Scientist: The target is a MafI family immunity protein from Pseudomonadota: MFANRIREFGKAFEGRLEPFLLEGALDYINFNEEPLAFEILCEHICEYDVQLSQTEYDEAIALAKHMGLDVLDVPYKHLTSLIV

The starting antibody Fv is: VH: EVQLVQSGAEVKKPGSSVKVSCKASGYTYIGEGMHWVRQAPGQGLEWIGEIYPSGRFGNYNQKFKDRATLTVDKSTSTAYMELSSLRSEDTAVYYCARLVPDIEGRTVNVIWGQGTLVTVSS VL: DIQMTQSPSSVSASVGDRVTITCKASQGISSLRAWYQQKPGKSPKLLIFAPYKLQSGVPSRFSDSGSGTDFTLTISSLQPEDFATYFCQQKYGSRYTFGGGTKVEIK

The two are predicted to dock like this:
């Protein structure tokens, strides 16, 4: 249900994450693992200190909430520190 | 080929601290979070935590969060695990590891260090 | 806190036997799970990494199955090199949990 939205979110990070990290995270969608794909993508964003716009942060949190992920837990709680 | 090379065995007294190092060799690479796992003699594996390559974030097993500190020195491609207030039950082999495979390589690249024996005895 | 219960703790088997090892997670559903083989004095080695079912360089006699919180590793026909200790692993969120291990010994 969220595959397209996760892929669109991921496109924002082309050039800011190494392609193998971005593609590796999004590939979980091909295994019907949409929440896992999003989680791994957010882990990579945190692992490499990728700076986020407010719009990117808001979309990440909206996606997490819609998938029933705990936004107060890792990795999502770390994302607030990356907003520029 | 990336390898994880750990510091040598240590003998410690109760109440002291130990700091184990883990250097990526083969090239200067810390590309993903470094995990730390321990194995007491004859026992299973126990996840301690993870430090991200930036060094800004770490995730800890609740059991260890008050005593373990995970750090990274990016200039030397070396991760560190420090465990304080050591007890005899902390006697174990401590491993650094990368626990998520490198999917881009189309091969499984879960990598473990050789292990560091830490013995806590009076 | 996720607990992993791995059974049996040990099994005595002969070459050619089928061996089944089970792990049960206390909570959470994550498809990201792994099975490791460890020989004495050595670091663990990955056998299977779900959901990709990555088995490159791993004999086809090793398989993983499971749903929900229960996972099973099967060795369909035990070989001499398979006598080792086996561990399951689950990632749930950003936390990792290992099973207690299963020692597979020569009967």
């Amino acid at each position: 249900m969220f595959a397209n939205r996760i892929r669109e979110f991921g496109k924002a990070f082309e050039g800011r994450l190494e392609p193998f990290l971005l593609e590796g995270a999004l590939d979980y969608i091909n295994f019907n693992e949409e929440p896992l794909a999003f989680e791994i993508l957010c882990e990579h964003i945190c692992e490499y200190d990728v700076q986020l716009s407010q719009t990117e942060y808001d979309e990440a949190i909206a996606l997490a909430k819609h998938m029933g992920l705990d936004v107060l837990d890792v990795p999502y709680k770390h994302l607030t520190s990356l907003i520029v | 080929e990336v390898q994880l090379v750990q510091s040598g065995a240590e003998v410690k007294k109760p109440g002291s601290s130990v700091k184990v190092s883990c250097k990526a060799s083969g090239y200067t690479y810390i590309g993903e979070g470094m995990h730390w796992v321990r194995q007491a003699p004859g026992q299973g594996l126990e996840w301690i935590g993870e430090i991200y390559p930036s060094g800004r974030f770490g995730n800890y097993n609740q059991k260890f969060k008050d005593r373990a500190t995970l750090t990274v020195d990016k200039s030397t491609s070396t991760a560190y695990m420090e465990l304080s207030s050591l007890r005899s039950e902390d006697t174990a082999v401590y491993y650094c590891a990368r626990l998520v495979p490198d999917i881009e390589g189309r091969t499984v690249n879960v990598i473990w260090g050789q292990g560091t024996l830490v013995t806590v005895s009076s | 806190d996720i607990q992993m219960t791995q059974s049996p703790s040990s099994v005595s088997a002969s070459v050619g036997d089928r061996v089944t090892i089970t792990c049960k997670a206390s909570q959470g559903i994550s498809s990201l799970r792994a099975w490791y083989q460890q020989k004495p004095g050595k670091s663990p080695k990955l056998l299977i990494f779900a959901p990709y079912k990555l088995q490159s360089g791993v004999p086809s006699r090793f398989s993983d199955s499971g749903s929900g919180t229960d996972f099973t590793l099967t060795i369909s026909s035990l070989q001499p090199e398979d006598f080792a200790t086996y561990f399951c692993q689950q990632k749930y969120g950003s936390r990792y949990t290992f099973g207690g291990g299963t020692k597979v010994e020569i009967k």

Where do they meet?

Colleague: On a mostly helical, acidic surface. Numbering sequentially along each chain, VH CDR-H2 covers target Cys46 to Asp49, plus His78, Ser81 and Leu82. VL lies against target Tyr28, Phe31 and Leu36 and forms salt bridges with Glu39, Glu43 and Asp73. All structures and binding outcomes here are computed, not measured.

Scientist: The first trial is VL F49L/S94R. Framework Phe49 grazes target Tyr28, while Ser94 in CDR-L3 hydrogen-bonds to target Glu43 and rests on Val74. Is this variant predicted to bind better?

Colleague: No, it is predicted worse, so the start remains the parent sequence. The variant has no reliable modelled placement, and neither replacement can be singled out.

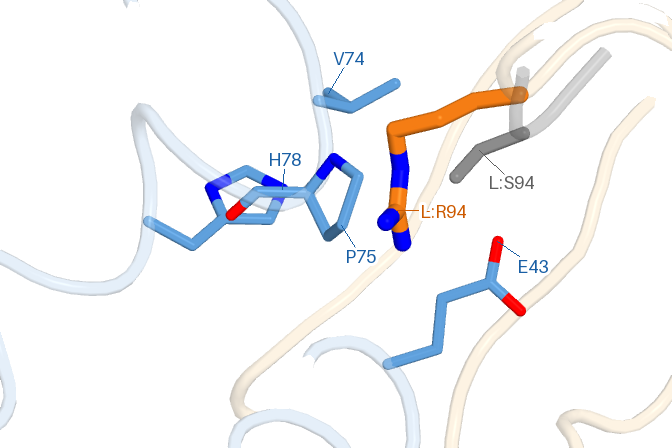
VL S94R, overlaid on the earlier pose, with the old side chain gray, the new one orange, and target Glu43, Val74, Pro75 and His78 blue. Here and below, any dashes link polar atoms that lie close in one sampled model; a bond that most other predictions lack is treated as absent in the text.

Scientist: In VH Y29M/Y52F, Tyr29 of CDR-H1 starts out brushing target Tyr48, and Tyr52 of CDR-H2 lies against target Cys46 and Glu47. Is it worth synthesizing for tighter binding?

Colleague: Probably not; predicted binding looks unchanged, and the parent sequence stays. Met29 makes no lasting contact, while Phe52 keeps target Glu47. The two tyrosine hydroxyls seem dispensable.

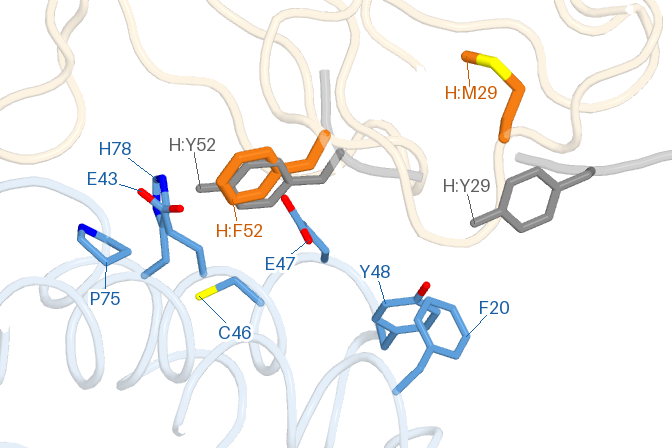
VH Y29M/Y52F, with target residues including Cys46, Glu47 and Tyr48.

Scientist: Take VH R56H with VL S94Y. Arg56 in CDR-H2 forms a salt bridge with target Asp49 and hydrogen-bonds to the Ser81 backbone; Ser94 meets target Glu43 and Val74. Stronger binder, weaker binder, or no change?

Colleague: Weaker, by prediction, so both are dropped. No dependable pose emerges. Losing the charge or crowding the serine's site with a ring could each be responsible.

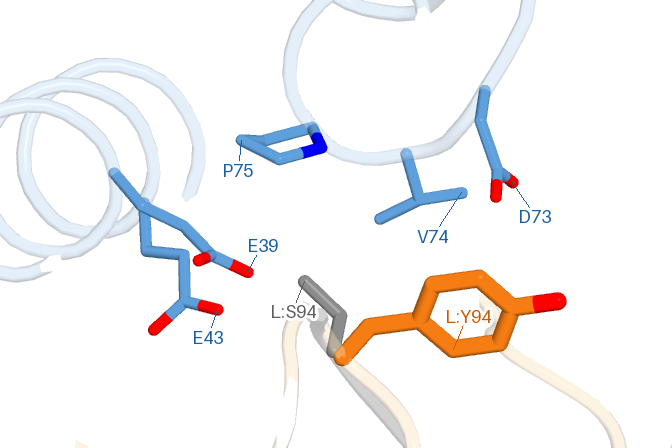
VL S94Y, with target Glu39, Glu43, Asp73 and Val74.

Scientist: VH Ser54 in CDR-H2 shares a backbone hydrogen bond with target Glu47, and VL Ser94 bonds to target Glu43. What happens to binding with VH S54K and VL S94R?

Colleague: It is predicted to be roughly unchanged, so neither is kept. In a shifted pose, Lys54 lies along target Glu47 and Tyr48, and Arg94 pairs with target Glu39 and Glu43. VL Lys91 loses its own bridge to that Glu43, so gains may cancel losses. Arg94 is tolerated here, which casts some suspicion on the earlier VL F49L.

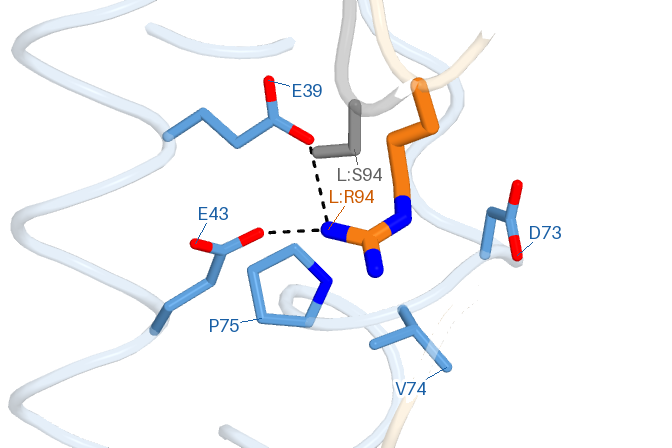
VL S94R, with the old binder overlaid on the new pose, beside target Glu39, Glu43 and Val74.

Scientist: Consider VH F57V with VL R95L. Phe57 in CDR-H2 nestles among target Cys46, His78, Ser81 and Leu82; Arg95 in CDR-L3 pairs with target Asp73. Will this bind worse?

Colleague: Yes, it is predicted worse and is set aside, with no trustworthy pose. Valine probably cannot cover the ring's patch, and leucine cannot form a salt bridge, but their shares are unknown.

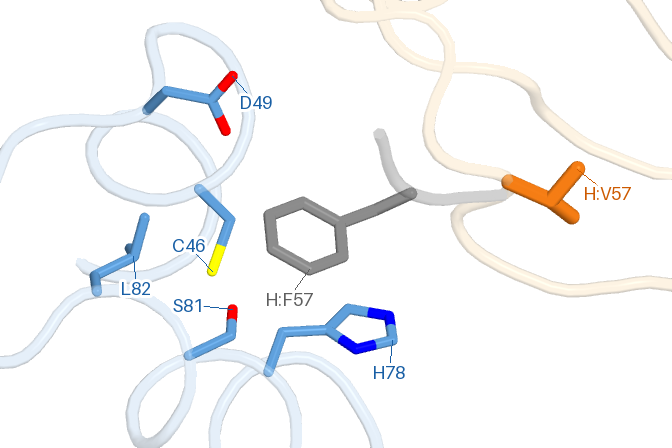
VH F57V, with target Cys46, His78, Ser81 and Leu82.

Scientist: VH Gly33 in CDR-H1 only skims target Glu47. True or false: VH G33H would outperform the parent sequence.

Colleague: False, it is expected to underperform, so glycine stays. His33 presses against target Glu43, which loses its hydrogen bond to VL Ser94. The added bulk may disturb that polar contact.

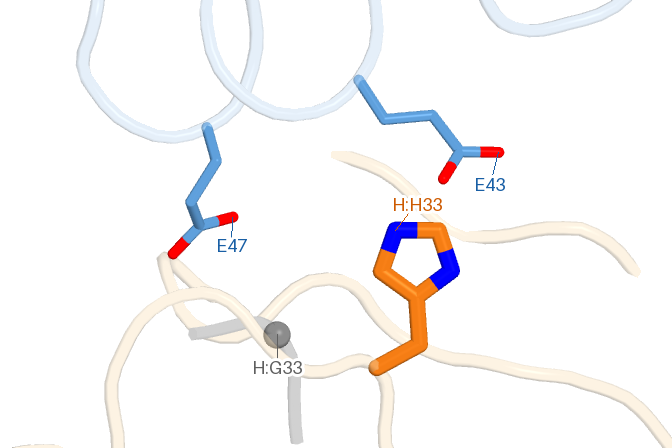
VH G33H, with target Glu43 and Glu47.

Scientist: VL L32A shortens a CDR-L1 residue resting on target Tyr28 and Leu36. Is it predicted to be the better binder?

Colleague: Yes, predicted better, and it becomes the parent sequence. Ala32 retains only target Leu36, and the contacts do not explain the gain.

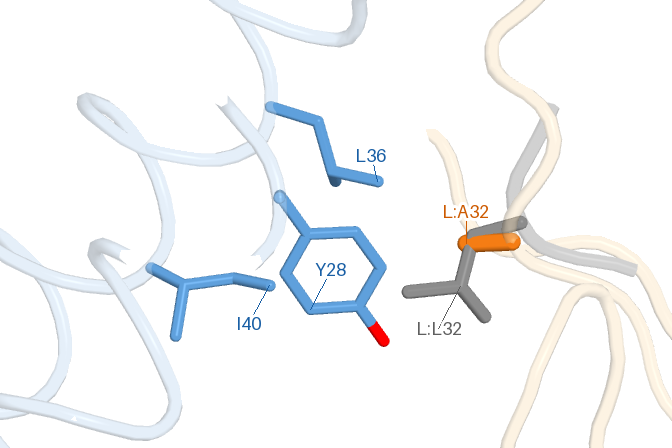
VL L32A, with target Tyr28, Leu36 and Ile40.

Scientist: Now VH I30H/I103L. Ile30 in CDR-H1 just reaches target Tyr48, and Ile103 in CDR-H3 grazes target Phe20. Is this one worth making?

Colleague: Yes, likely worth it: predicted binding improves, and both replacements carry forward. His30 remains marginal, while Leu103 settles against target Phe20. Leucine's different branching may fit the ring better, though neither replacement is tested alone.

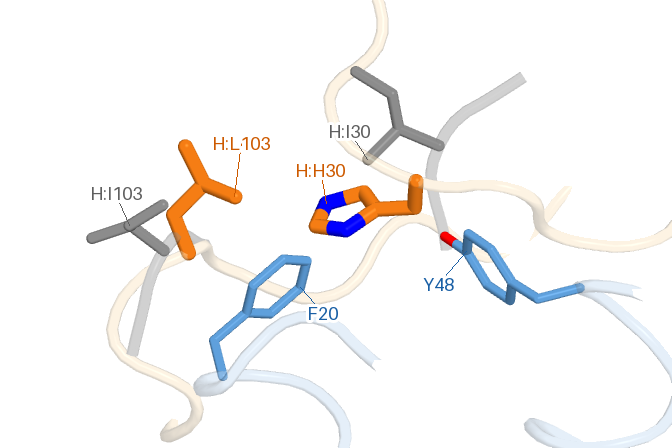
VH I30H/I103L, with target Phe20 and Tyr48.

Scientist: In this parent sequence, VH Ser54 brushes target Asp49, and the backbone of VL Gly93 in CDR-L3 hydrogen-bonds to target Glu39. Does VH S54H with VL G93L sort as stronger, weaker or unchanged?

Colleague: Weaker in the predictions, so it is not kept. His54 bonds to the target Cys46 backbone and lies against Glu47 and Asp49. Leu93 makes only glancing contacts, and the backbone bond to target Glu39 passes to VL Ser94. The loop may need glycine's flexibility, but His54 could also contribute.

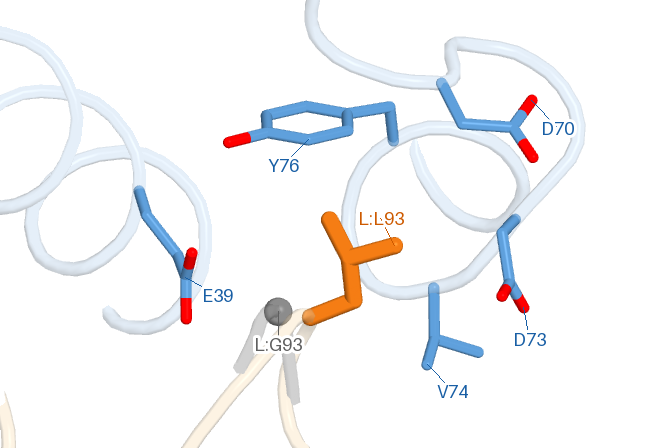
VL G93L, with target Glu39, Asp73, Val74 and Tyr76.

Scientist: VH Arg106 in CDR-H3 forms a salt bridge with target Asp27, and VL Tyr52 in CDR-L2 leans on target Phe31. What if we go with VH R106Y and VL Y52K?

Colleague: Computed binding gets far weaker, and the parent sequence stands. Neither new residue holds a stable contact, and VL Arg95 slips off target Val74. Losing a charge pair and an aromatic contact together is the likely cost.

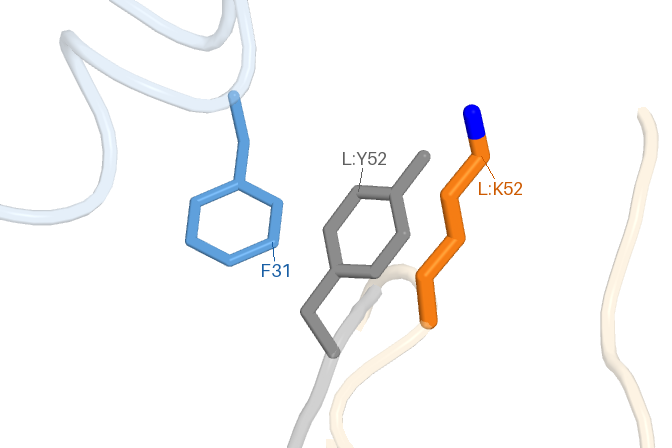
VL Y52K, with target Phe31.

Scientist: VH R106G with VL G93S replaces the arginine paired with target Asp27 and the glycine bonded to target Glu39. Is it going to bind worse?

Colleague: Yes, far worse by prediction, so it is discarded. The binder sits differently, with Gly106 skimming target Phe31 and Ser93 skimming target Leu69. Both trials that remove Arg106 fare badly, suggesting its bridge matters, although neither isolates it.

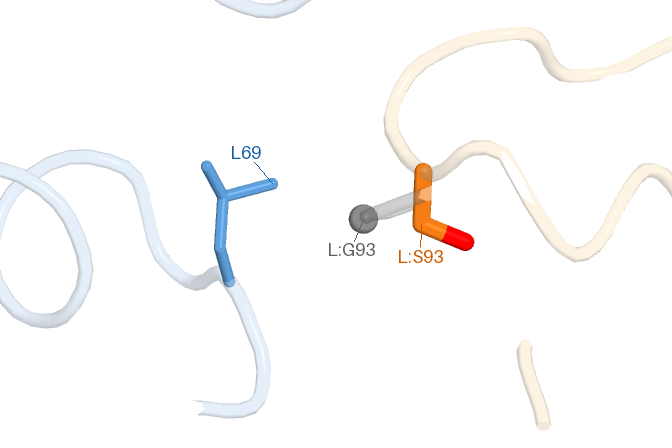
VL G93S, with the old binder overlaid on the new pose, beside target Leu69.

Scientist: VH Arg56 still holds target Asp49 and Ser81, and VL Phe49 brushes target Tyr28. True or false: VH R56A with VL F49Y would outperform the parent sequence.

Colleague: False, it is predicted to underperform and is dropped. Ala56 scarcely reaches target His78 and Ser81, and Tyr49 has no persistent contact. The pose shifts, adding contacts at target Glu47 but taking VH Phe57 off target Cys46, Ser81 and Leu82. Holding target Asp49 may help seat that ring, though the framework replacement could matter too.

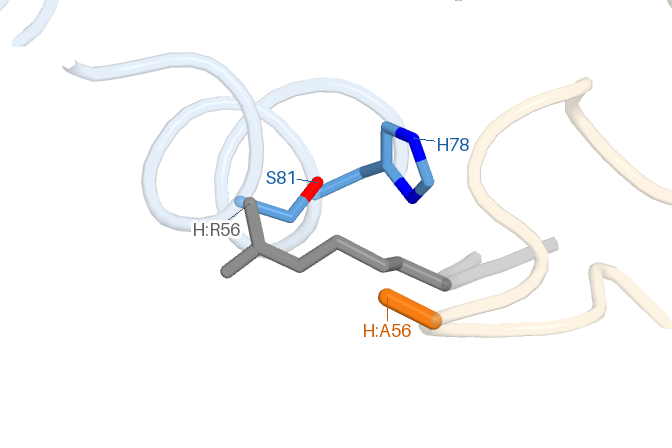
VH R56A, with the old binder overlaid on the new pose, beside target His78 and Ser81.

Scientist: VL A32L restores leucine where alanine touches target Leu36. Is that predicted to bind better?

Colleague: No, predicted far worse, so alanine stays. Leu32 touches target Leu36 without regaining Tyr28. Its bulk may fit poorly in this setting, but the contacts do not account for so large a drop.

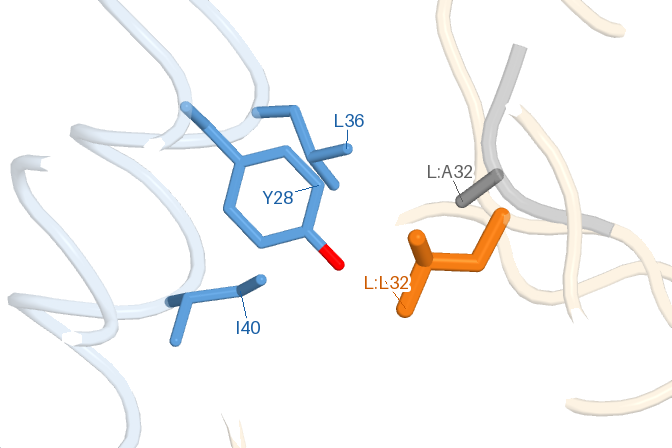
VL A32L, with target Tyr28, Leu36 and Ile40.

Scientist: VH R56H alone replaces the arginine bonded to target Asp49 and Ser81. Is it worth synthesizing for tighter binding?

Colleague: Probably not; modelled binding is about the same, and arginine is retained. His56 lies against target Asp49 and hydrogen-bonds to it, and VH Ser54 adds another bond there, apparently compensating for the salt bridge. This points to VL S94Y in the earlier pairing, although the parent sequence differs.

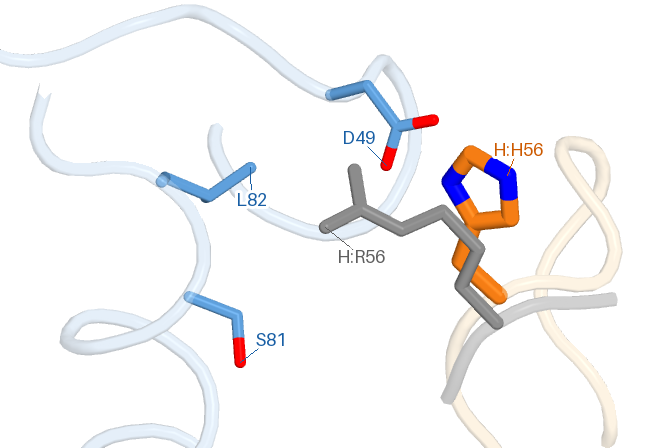
VH R56H, with target Asp49, Ser81 and Leu82.

Scientist: Take VH P101L with VL A32L. Pro101 in CDR-H3 has no regular target contact, and Ala32 rests on target Leu36. Stronger, weaker, or no change?

Colleague: Stronger, as predicted, and both enter the parent sequence. Leu101 lightly touches target Phe20 and Leu21, Leu32 covers both target Tyr28 and Leu36, and VH Leu103 loses its packing against target Phe20. Since VL A32L alone is predicted far worse, VH P101L makes the difference. Removing proline may let CDR-H3 adjust so that the VL leucine fits.

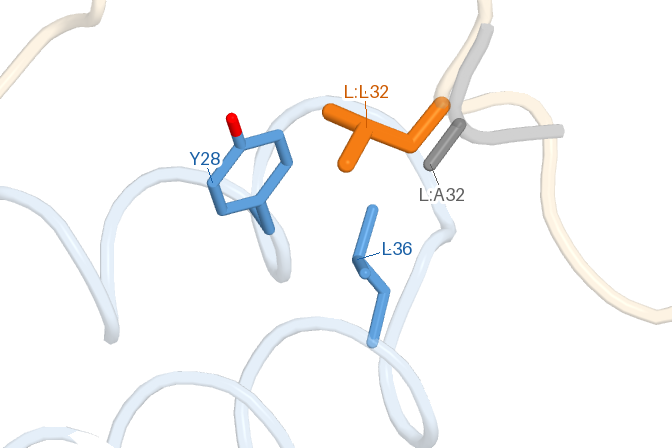
VL A32L, with target Tyr28 and Leu36.

Scientist: Which design ranks best overall?

Colleague: That last variant, which is predicted to bind far better than the start and has a confidently modelled interface. It carries VH I30H/P101L/I103L, with VL back at its starting sequence: VH: EVQLVQSGAEVKKPGSSVKVSCKASGYTYHGEGMHWVRQAPGQGLEWIGEIYPSGRFGNYNQKFKDRATLTVDKSTSTAYMELSSLRSEDTAVYYCARLVLDLEGRTVNVIWGQGTLVTVSS VL: DIQMTQSPSSVSASVGDRVTITCKASQGISSLRAWYQQKPGKSPKLLIFAPYKLQSGVPSRFSDSGSGTDFTLTISSLQPEDFATYFCQQKYGSRYTFGGGTKVEIK

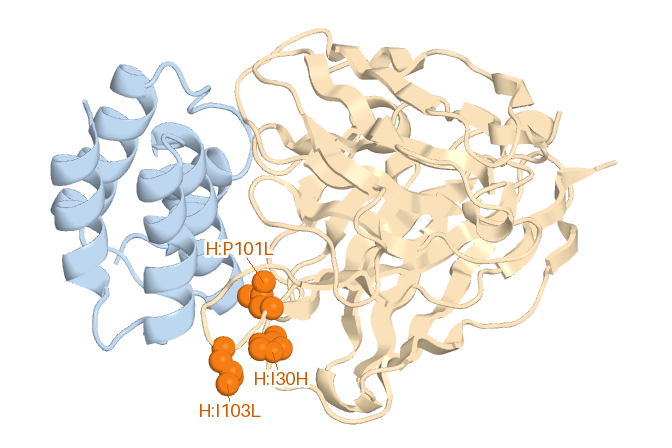
The final complex, with the target pale blue, the binder pale orange, and side chains that differ from the start as orange spheres.

Scientist: What does this target want from a binder?

Colleague: The predictions favor positive side chains facing its carboxylates: VH Arg106 at target Asp27, VL Lys91 at target Glu39 and Glu43, and VL Arg95 at target Asp73. At VH position 56, either arginine or histidine serves target Asp49. They also favor aromatic cover, with VH Phe57 on the patch around target Cys46 and Leu82, a ring at VH position 52 by target Glu47, and VL Tyr52 on target Tyr28 and Phe31.

Hydrophobic fit depends on context: VL position 32 favors alanine alongside VH Pro101, yet leucine does well alongside VH Leu101. The predictions argue against histidine at VH position 33 and, less certainly because the replacements come in pairs, against replacing VL Gly93, putting tyrosine at VL position 94, or stripping away the charged and aromatic anchors. Extra salt bridges need not improve predicted binding when they displace existing ones.